Engineer: How does a minibinder grip exposed methionines and small helical residues while satisfying the charges and loop backbone beside them? That is the problem on this target, a response regulator receiver domain-containing protein from Solirubrobacter.

The target sequence is: MLPAMTRIVVIDPQPAVRAGLAMMLRTEPGLVPVGVAVGAKDGLELVERQRPDVVLLDAGELALTRRLRALEHAPRVVLYAGVDDPALNVTARVAGADGLVSKHADAELLYAALRAVGRGGTALPALDRAQLDAVAHRVEPEDLALLAMLVDRTEPADVAAALRQNPRKLARRIERLLVRLRPPRATVA

The starting binder is: MKEELEKEIKKIKEEIDDEMQKIYKLLRKSGKFSNFDFIDFLAQVFEEVEEILEDLDDTESAKEALKQLKEILEFLEKLKKQVKEELKKKKKK

In silico complex, binder last:
């Protein structure tokens, strides 16, 4: 009967983003910012202490998604991206994110995503088959089934069972897959 | 004496934060805006506040800092009024 409150931790290396999101989330009905963190170490400690419903994570820290999902009281994860990367939808799914929102999108899109994910849903952009096909060539043939399961959001335990692999070996395969799916490091010339 | 000025500086920083929040609420009512645009504006305000506080060495610099922070607050109050006036124009149209 009472409106559900979605408790949010923000993890972003930029001070202005942390401060602005905390201020803005404080004013939005049903959203409660419970802390901010700079990066992986402080973020994991804060998440363990606060046990938020959702982590709003800078997409540059995408690898932290897997570590957050490994926590005993794992939060849901919404990635917040400042860069328009066409492969990001796929890599977000492989990392196990529950949502992906552009930092340049209308503010209402972010709040709707946070509310949806806080209620157990997802806020991932529709996956373009061409997007999947374009990145599939970066994947070794033996990992194509893994990619397909992760894109379909199969739980890691079910993936491990289906592939008959122990969880530790599976986790390393997923990490290697994420490395393969990253675009080459952009260097400013 | 210096302790009282530091308390005043802390209080006016909070007033600046509060005024930014009020401006956000008005922009939210006005319709579409980008979180990134507001965050960028916020970053500019906070950078100016930090620059003012970097010169804080003694009682005289603390008084000057307080004066400059009050000028930032006055600017934000004026901006808030302008946003309210723009909202009224939209309603009359």
């Amino acid at each position: 009967m009472l409106p559900a409150m979605t408790r949010i931790v923000v993890i972003d290396p930029q001070p202005a983003v942390r401060a602005g999101l905390a201020m803005m989330l404080r004013t939005e009905p049903g959203l409660v910012p419970v802390g901010v963190a700079v990066g992986a170490k402080d973020g994991l400690e804060l998440v363990e202490r606060q046990r938020p419903d959702v982590v709003l994570l800078d997409a540059g820290e995408l690898a932290l998604t897997r570590r957050l999902r490994a926590l005993e009281h794992a939060p849901r994860v919404v990635l917040y991206a400042g860069v328009d990367d066409p492969a990001l939808n796929v890599t977000a799914r492989v990392a196990g994110a529950d949502g992906l929102v552009s930092k340049h999108a209308d503010a209402e899109l972010l709040y709707a995503a946070l509310r949806a994910v806080g209620r157990g849903g997802t806020a991932l952009p529709a996956l373009d088959r061409a997007q999947l096909d374009a990145v599939a060539h970066r994947v070794e043939p033996e990992d194509l089934a893994l990619l397909a399961m992760l894109v379909d959001r199969t739980e890691p335990a079910d993936v491990a069972a289906a592939l008959r692999q122990n969880p530790r070996k599976l986790a390393r395969r997923i990490e290697r897959l994420l490395v393969r799916l990253r675009p080459p490091r952009a260097t400013v010339a | 004496m210096k302790e009282e000025l530091e308390k005043e500086i802390k209080k006016i920083k909070e007033e600046i934060d509060d005024e930014m929040q009020k401006i956000y609420k008005l922009l939210r009512k006005s319709g579409k805006f980008s979180n990134f645009d507001f965050i960028d504006f916020l970053a500019q305000v906070f950078e100016e506040v930090e620059e003012i506080l970097e010169d804080l060495d003694d009682t005289e610099s603390a008084k000057e800092a307080l004066k400059q922070l009050k000028e930032i607050l006055e600017f934000l109050e004026k901006l808030k009024k302008q946003v309210k006036e723009e909202l009224k124009k939209k309603k009359k149209k």

Analyst: Every structure and every shift in binding here is computed, not measured. All changes are to the binder.

Engineer: What about Asp17 to Tyr, Met20 to Val and Phe33 to Tyr? Asp17 grazes target Met23, Met20 rests against it, and Phe33 packs and shares a backbone hydrogen bond with target Ala107.

Analyst: The variant is predicted to be strongly deleterious. No reliable binding arrangement emerges, so contacts cannot explain the loss.

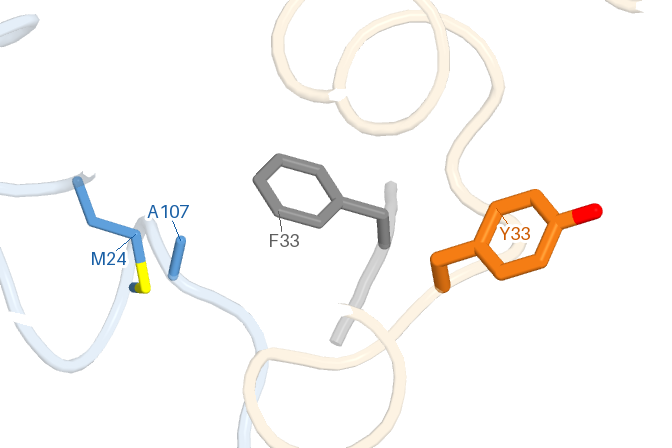
Phe33 to Tyr near target Met24 and Ala107, with the old side chain gray, the new orange and target residues blue. Here and below, any dashes link polar atoms that lie close in one sampled model; a bond that most other predictions lack is treated as absent in the text.

Engineer: And Phe33 to Val, in that loop beside target Ala107, with Ala43 to Ile, where helix 2 skims target Ala16?

Analyst: Predicted affinity decreases sharply from the start, and the binder's placement is uncertain. Isoleucine may be too bulky at 43.

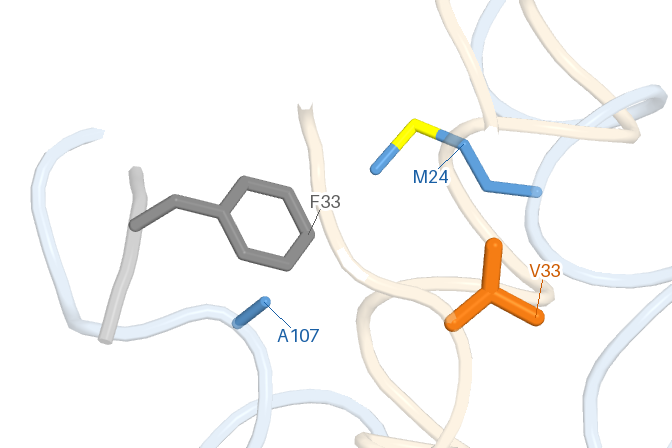
Phe33 to Val, overlaid on the earlier pose, near target Met24 and Ala107.

Engineer: Suppose Ala43 to Ile comes with Leu42 to Val. Leu42 lies against target Met23.

Analyst: That is computed to be unfavorable, with no dependable complex to interpret. The starting design remains the running best.

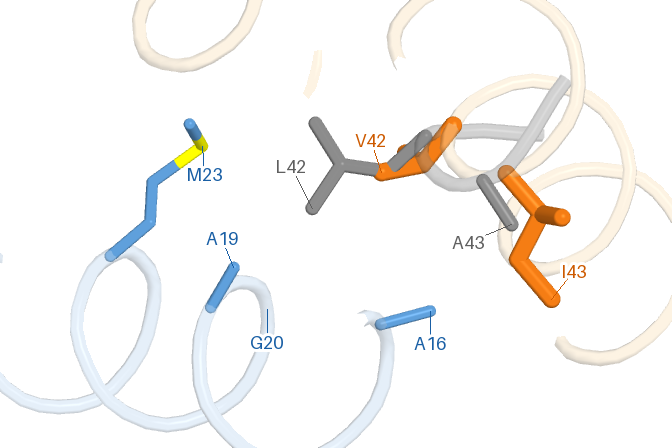
Leu42 to Val and Ala43 to Ile, overlaid on the earlier pose, near target Ala16 and Met23.

Engineer: What about Leu42 to Val with Ile39 to Leu? In helix 2, Ile39 touches target Ala16, Val17 and Met24.

Analyst: Predicted affinity increases greatly, making this the running best. Leu39 meets target Gly20 and Met24, and Val42 meets target Ala16. Binder Asn35 gains hydrogen bonds to target Tyr80 and the Ala107 backbone, though hydrogen bonds elsewhere disappear. The reshaped pair may seat the helix better against small target residues.

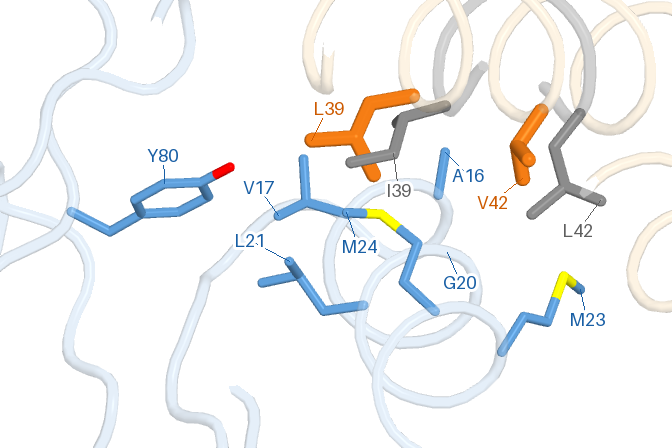
Ile39 to Leu and Leu42 to Val near target Ala16, Gly20 and Met24.

Engineer: From there, take Tyr24 to Phe, Ala43 to Ile and Lys81 to Ala. Tyr24 touches target Met24 and Thr27 and hydrogen-bonds to target Tyr111. Ala43 still grazes target Ala16, while Lys81, in helix 3, has no steady target partner.

Analyst: This is far inferior by the score, with no trustworthy pose. Every variant containing Ile43 has lost, which suggests crowding there.

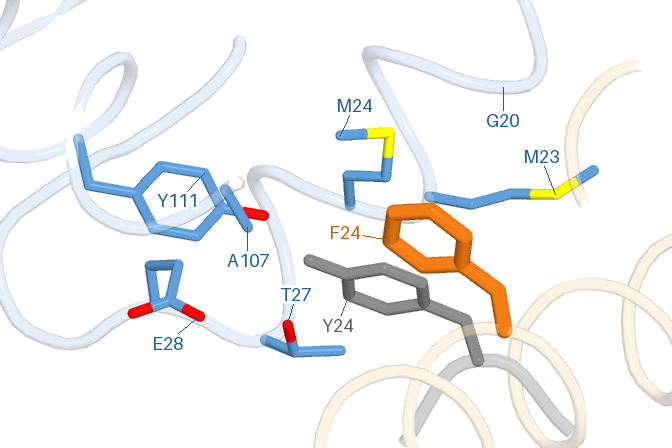
Tyr24 to Phe, overlaid on the earlier pose, near target Met24, Thr27 and Tyr111.

Engineer: How about Asp17 to Ile, Tyr24 to Lys and Phe38 to Met? Between them, the old residues cover target Met23, Met24 and Thr27.

Analyst: These are predicted to be very damaging. The docking is unresolved, but removing aromatic rings plausibly costs packing around the methionines.

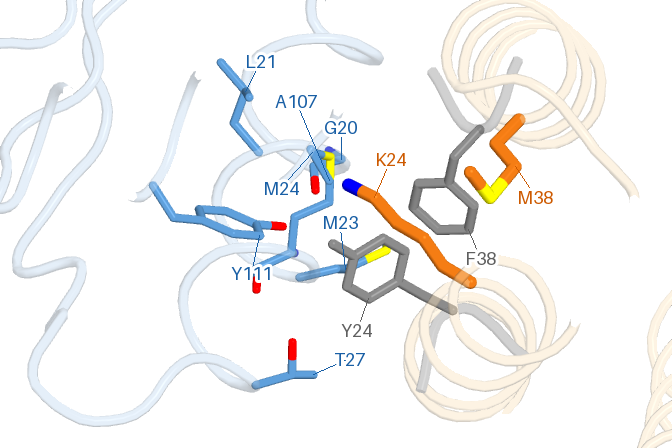
Tyr24 to Lys and Phe38 to Met, overlaid on the earlier pose, near target Met23 and Met24.

Engineer: What if Tyr24 to Phe and Lys81 to Ala come with Gln21 to Glu? Gln21, in helix 1, touches target Met23 and Arg26.

Analyst: The combination is predicted to be beneficial and becomes the running best. Glu21 forms a salt bridge with target Arg26, while Phe24 keeps its packing without the hydroxyl's hydrogen bond. Phe24 and Ala81 also appear in a losing variant, so the difference probably reflects the new charge pair, keeping Ala43, or both.

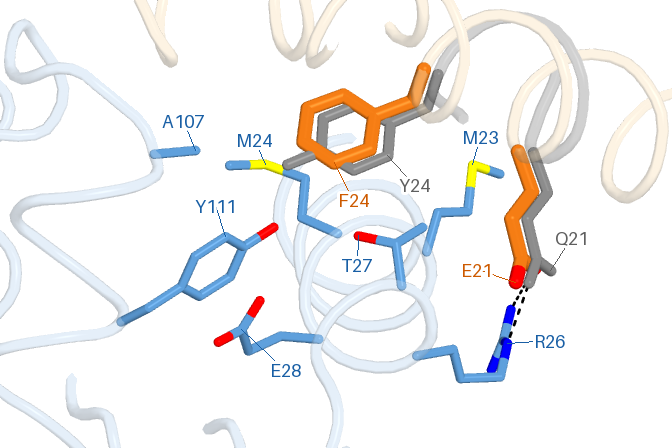
Tyr24 to Phe and Gln21 to Glu near target Met24, Arg26 and Thr27.

Engineer: Consider Met20 to Leu, Ser34 to Lys and Phe41 to Leu. Met20 contacts target Met23, Ser34 brushes target His104 and Ala105, and Phe41 has no lasting target contact.

Analyst: They are computed to be highly unfavorable. Without a credible complex, the cause stays open.

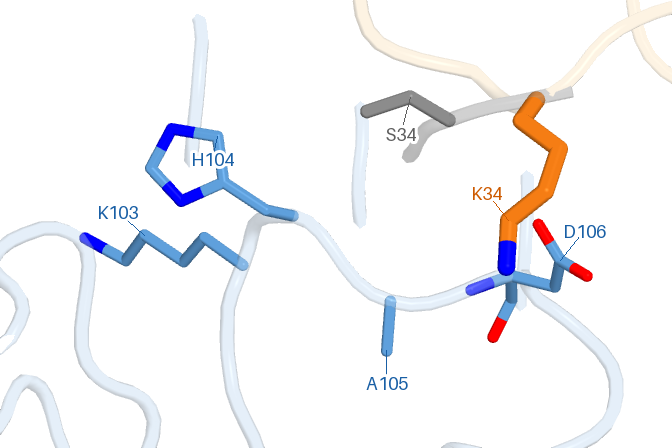
Ser34 to Lys, overlaid on the earlier pose, near target His104 and Ala105.

Engineer: And Phe24 to Leu, Phe33 to Trp and Leu39 to Phe? Phe24 covers target Met24 and Thr27, Phe33 just reaches target Asp106, and Leu39 sits on target Val17 and Gly20.

Analyst: Predicted affinity decreases steeply, with no clear placement. Glycine lets helices approach closely, so a ring at 39 might not fit.

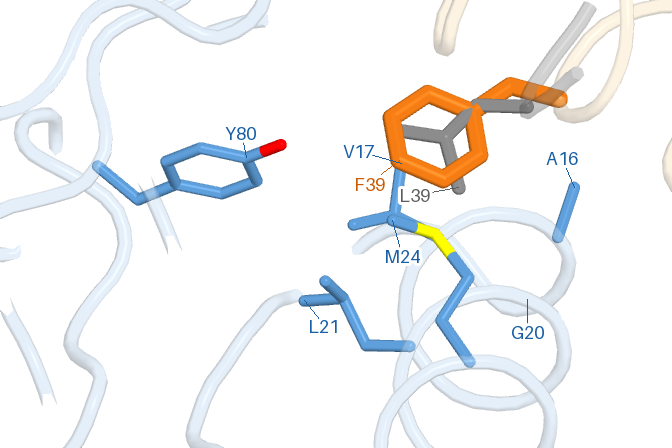
Leu39 to Phe near target Val17, Gly20 and Tyr80.

Engineer: What of Phe33 to Val, Asn35 to Ile and Phe36 to Ser? Phe33 skims target Asp106. Asn35 hydrogen-bonds to target Tyr80 and the backbone from Ala105 to Ala107. Phe36 leans on target His104 and bonds through its backbone to target Lys103.

Analyst: This is predicted to be advantageous, and all three changes enter the running best. Ile35 nestles among target Met24, Tyr80, Leu110 and the loop, keeping a backbone bond to target Ala105. Ser36 retains the bond to target Lys103, and Val33 makes a backbone bond to target Ala107. The pocket around 35 may prefer a nonpolar occupant, though no change is isolated.

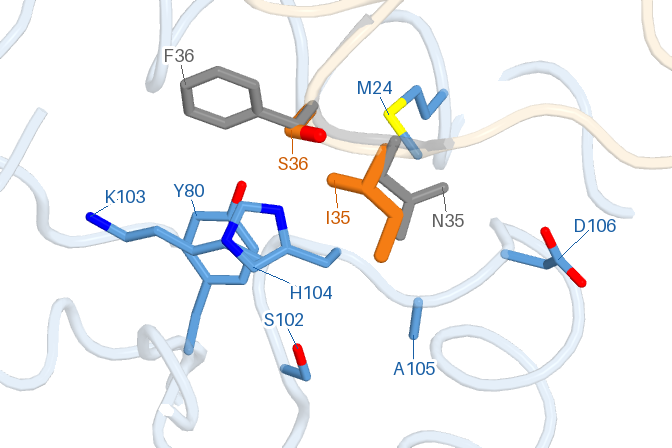
Asn35 to Ile and Phe36 to Ser near target Tyr80, Lys103 and Ala105.

Engineer: Take Asp17 to Pro, Phe38 to Leu and Val42 to Ile. All three old residues touch target Met23, and the latter two also meet target Gly20.

Analyst: By the score, the variant is far inferior, and its pose is unreliable. Proline could disturb helix 1, or the other changes could spoil a close fit.

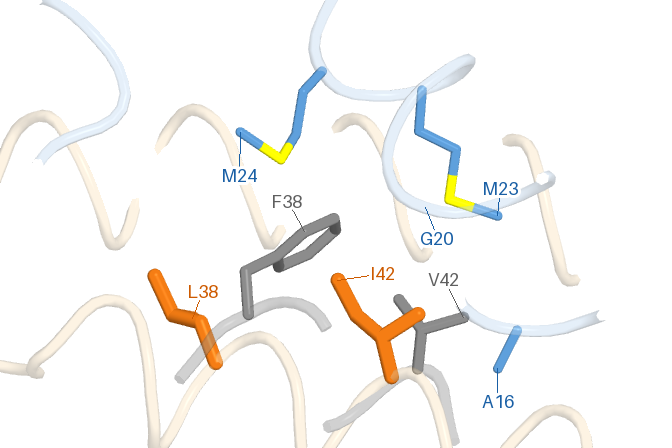
Phe38 to Leu and Val42 to Ile, overlaid on the earlier pose, near target Gly20 and Met23.

Engineer: How do Arg28 to Lys, Ile35 to Tyr and Ser36 to Trp fare? Arg28 forms salt bridges with target Glu28 and Glu108, hydrogen-bonds to target Thr27 and touches target Tyr111. Ile35 and Ser36 hold the target loop.

Analyst: They are predicted to be severely deleterious. Lys28 keeps target Thr27 and Glu28 but loses Glu108 and Tyr111. Tyr35 bonds to the backbone of target Ser102 and Lys103 but leaves Tyr80, and Trp36 touches target Val17 and Lys103 without the earlier backbone bond. Lysine probably bridges less well than arginine, and the rings may displace helix 2.

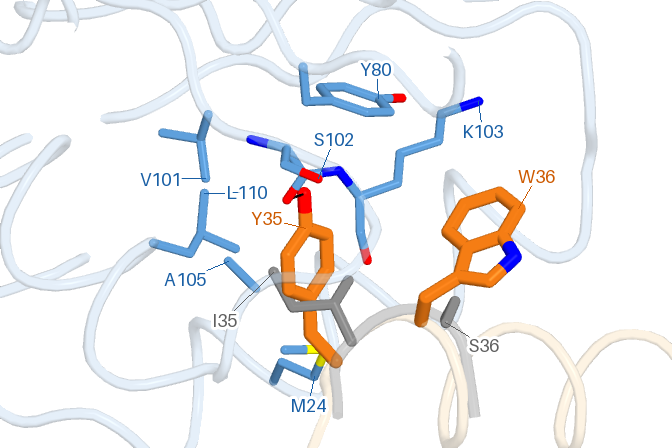
Ile35 to Tyr and Ser36 to Trp near target Tyr80, Ser102 and Lys103.

Engineer: What about Arg28 to Gln, at those salt bridges, with Phe46 to Tyr? Phe46 covers target Pro15, Ala16 and Ala19.

Analyst: The pair is computed to be strongly unfavorable. Gln28 now touches target Met23, and Tyr46 target Gln14. Neutral glutamine cannot form salt bridges, which likely contributes.

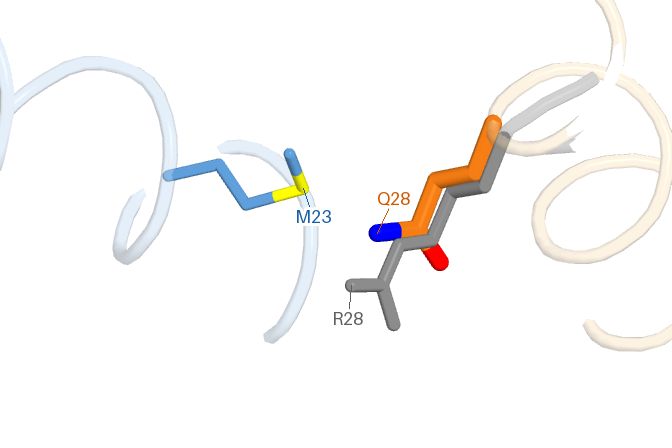
Arg28 to Gln near target Met23, with the old binder overlaid on the new pose.

Engineer: And Arg28 to Leu with Ile35 to Tyr, where the old residues meet the target's glutamates and Tyr80 respectively?

Analyst: Predicted affinity decreases greatly. No convincing pose results, but lost charge pairing and an overfilled pocket are both plausible.

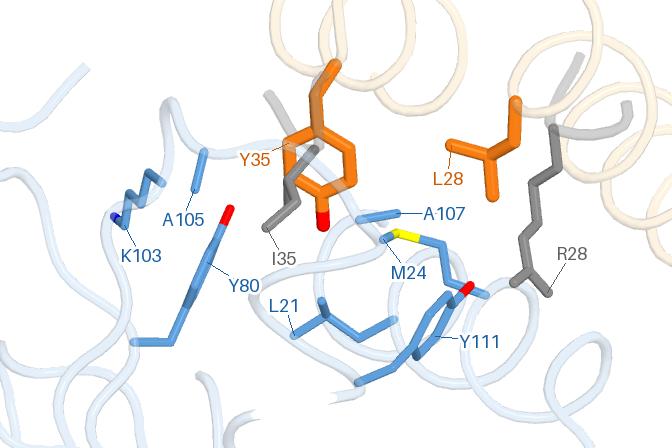
Ile35 to Tyr and Arg28 to Leu, overlaid on the earlier pose, near target Tyr80 and Tyr111.

Engineer: Consider Asp17 to Glu, Ile35 to Phe and Phe38 to Tyr. Asp17 and Phe38 touch target Met23, and Ile35 and Phe38 touch target Met24.

Analyst: This set is predicted to be highly damaging, leaving the binding geometry uncertain. Again a ring at 35 accompanies a loss, perhaps through crowding.

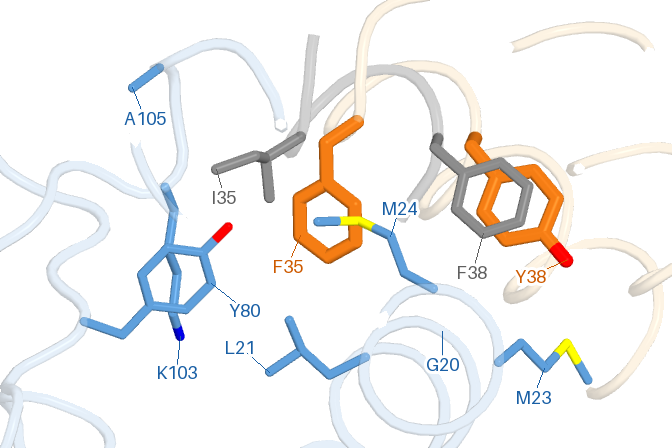
Ile35 to Phe and Phe38 to Tyr near target Met23, Met24 and Tyr80.

Engineer: What happens with Phe24 to Thr, Arg28 to Tyr and Val33 to Gln? Phe24 contacts target Met24, Thr27 and Ala107, Arg28 bridges the target's glutamates, and Val33 bonds to target Ala107.

Analyst: The result is far inferior by the score, and the binder shifts. Thr24 meets target Met23, Tyr28 lies on target Met24 and Ala107, and Gln33 hardly reaches that alanine. Losing both the ring at 24 and the charge at 28 may unseat helix 1.

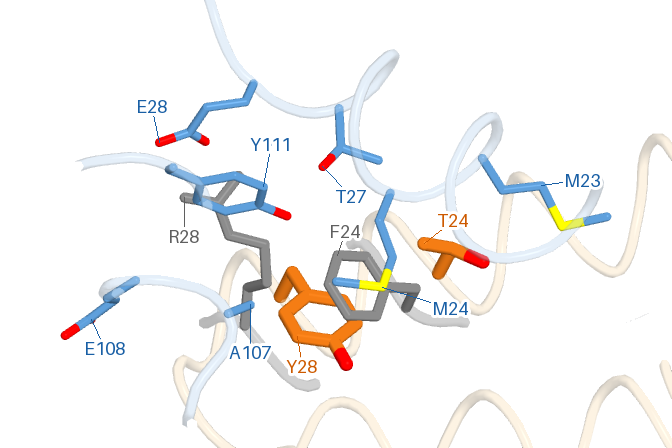
Arg28 to Tyr and Phe24 to Thr near target Met24, Glu28 and Ala107.

Engineer: And Ile35 to Val, Val42 to Met and Phe46 to Met? Ile35 fills the pocket by target Tyr80, Val42 touches target Ala16, Gly20 and Met23, and Phe46 covers target Pro15, Ala16 and Ala19.

Analyst: Together they are computed to be very unfavorable. Val35 keeps most of its partners, Met46 keeps all, and Met42 trades target Ala16 for Ala19. Binder Asp17, Glu21 and Phe38 lose some packing, hinting at a looser fit, but the contacts do not fully explain so large a loss.

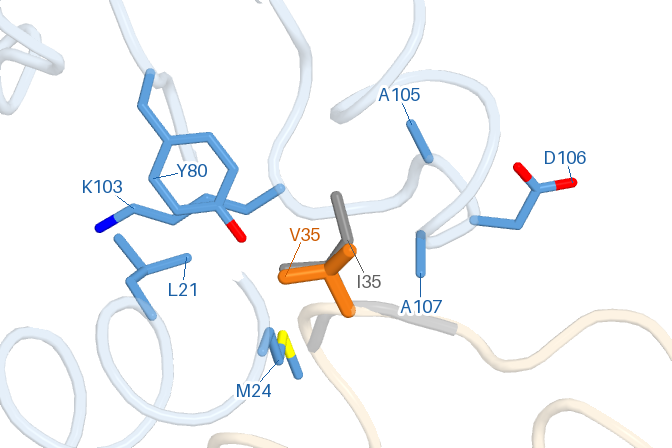
Ile35 to Val near target Met24, Tyr80 and Ala107.

Engineer: Which design is best overall?

Analyst: The one carrying Glu21, Phe24, Val33, Ile35, Ser36, Leu39, Val42 and Ala81. It is far superior to the start by the score, with a confidently predicted interface.

Its sequence is: MKEELEKEIKKIKEEIDDEMEKIFKLLRKSGKVSISDFLDFVAQVFEEVEEILEDLDDTESAKEALKQLKEILEFLEKLKAQVKEELKKKKKK

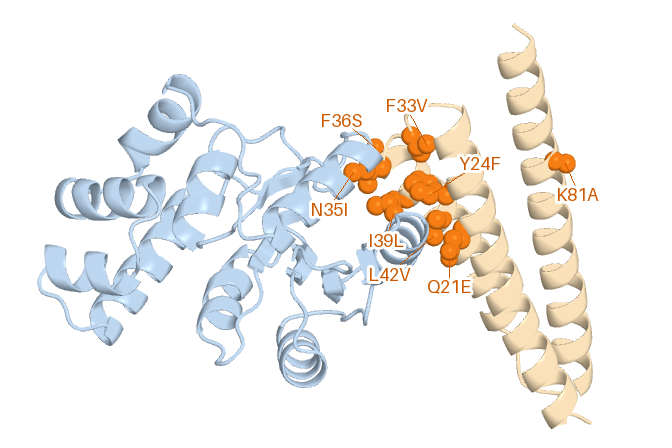
The final complex, with the target pale blue, the binder pale orange and changed side chains as orange spheres.

Engineer: What does this target want from a binder?

Analyst: The predictions favor a closely fitted nonpolar core with matched charges at its edge. On helix 2, that means branched, aliphatic Ile35 by target Tyr80, Leu39 and compact Val42 over target Gly20, and Phe46 by target Pro15. Binder Met20, Phe24 and Phe38 cover the target's methionines. Acidic Glu21 pairs with target Arg26, Arg28 bridges target Glu28 and Glu108, and binder positions 33, 35 and 36 hold the target loop through backbone hydrogen bonds.

The predictions disfavor isoleucine at binder position 43, rings at 35 or 39, nonaromatic residues at 24 or 38, and replacing Arg28. Because the changes come in groups, each of these preferences remains an inference.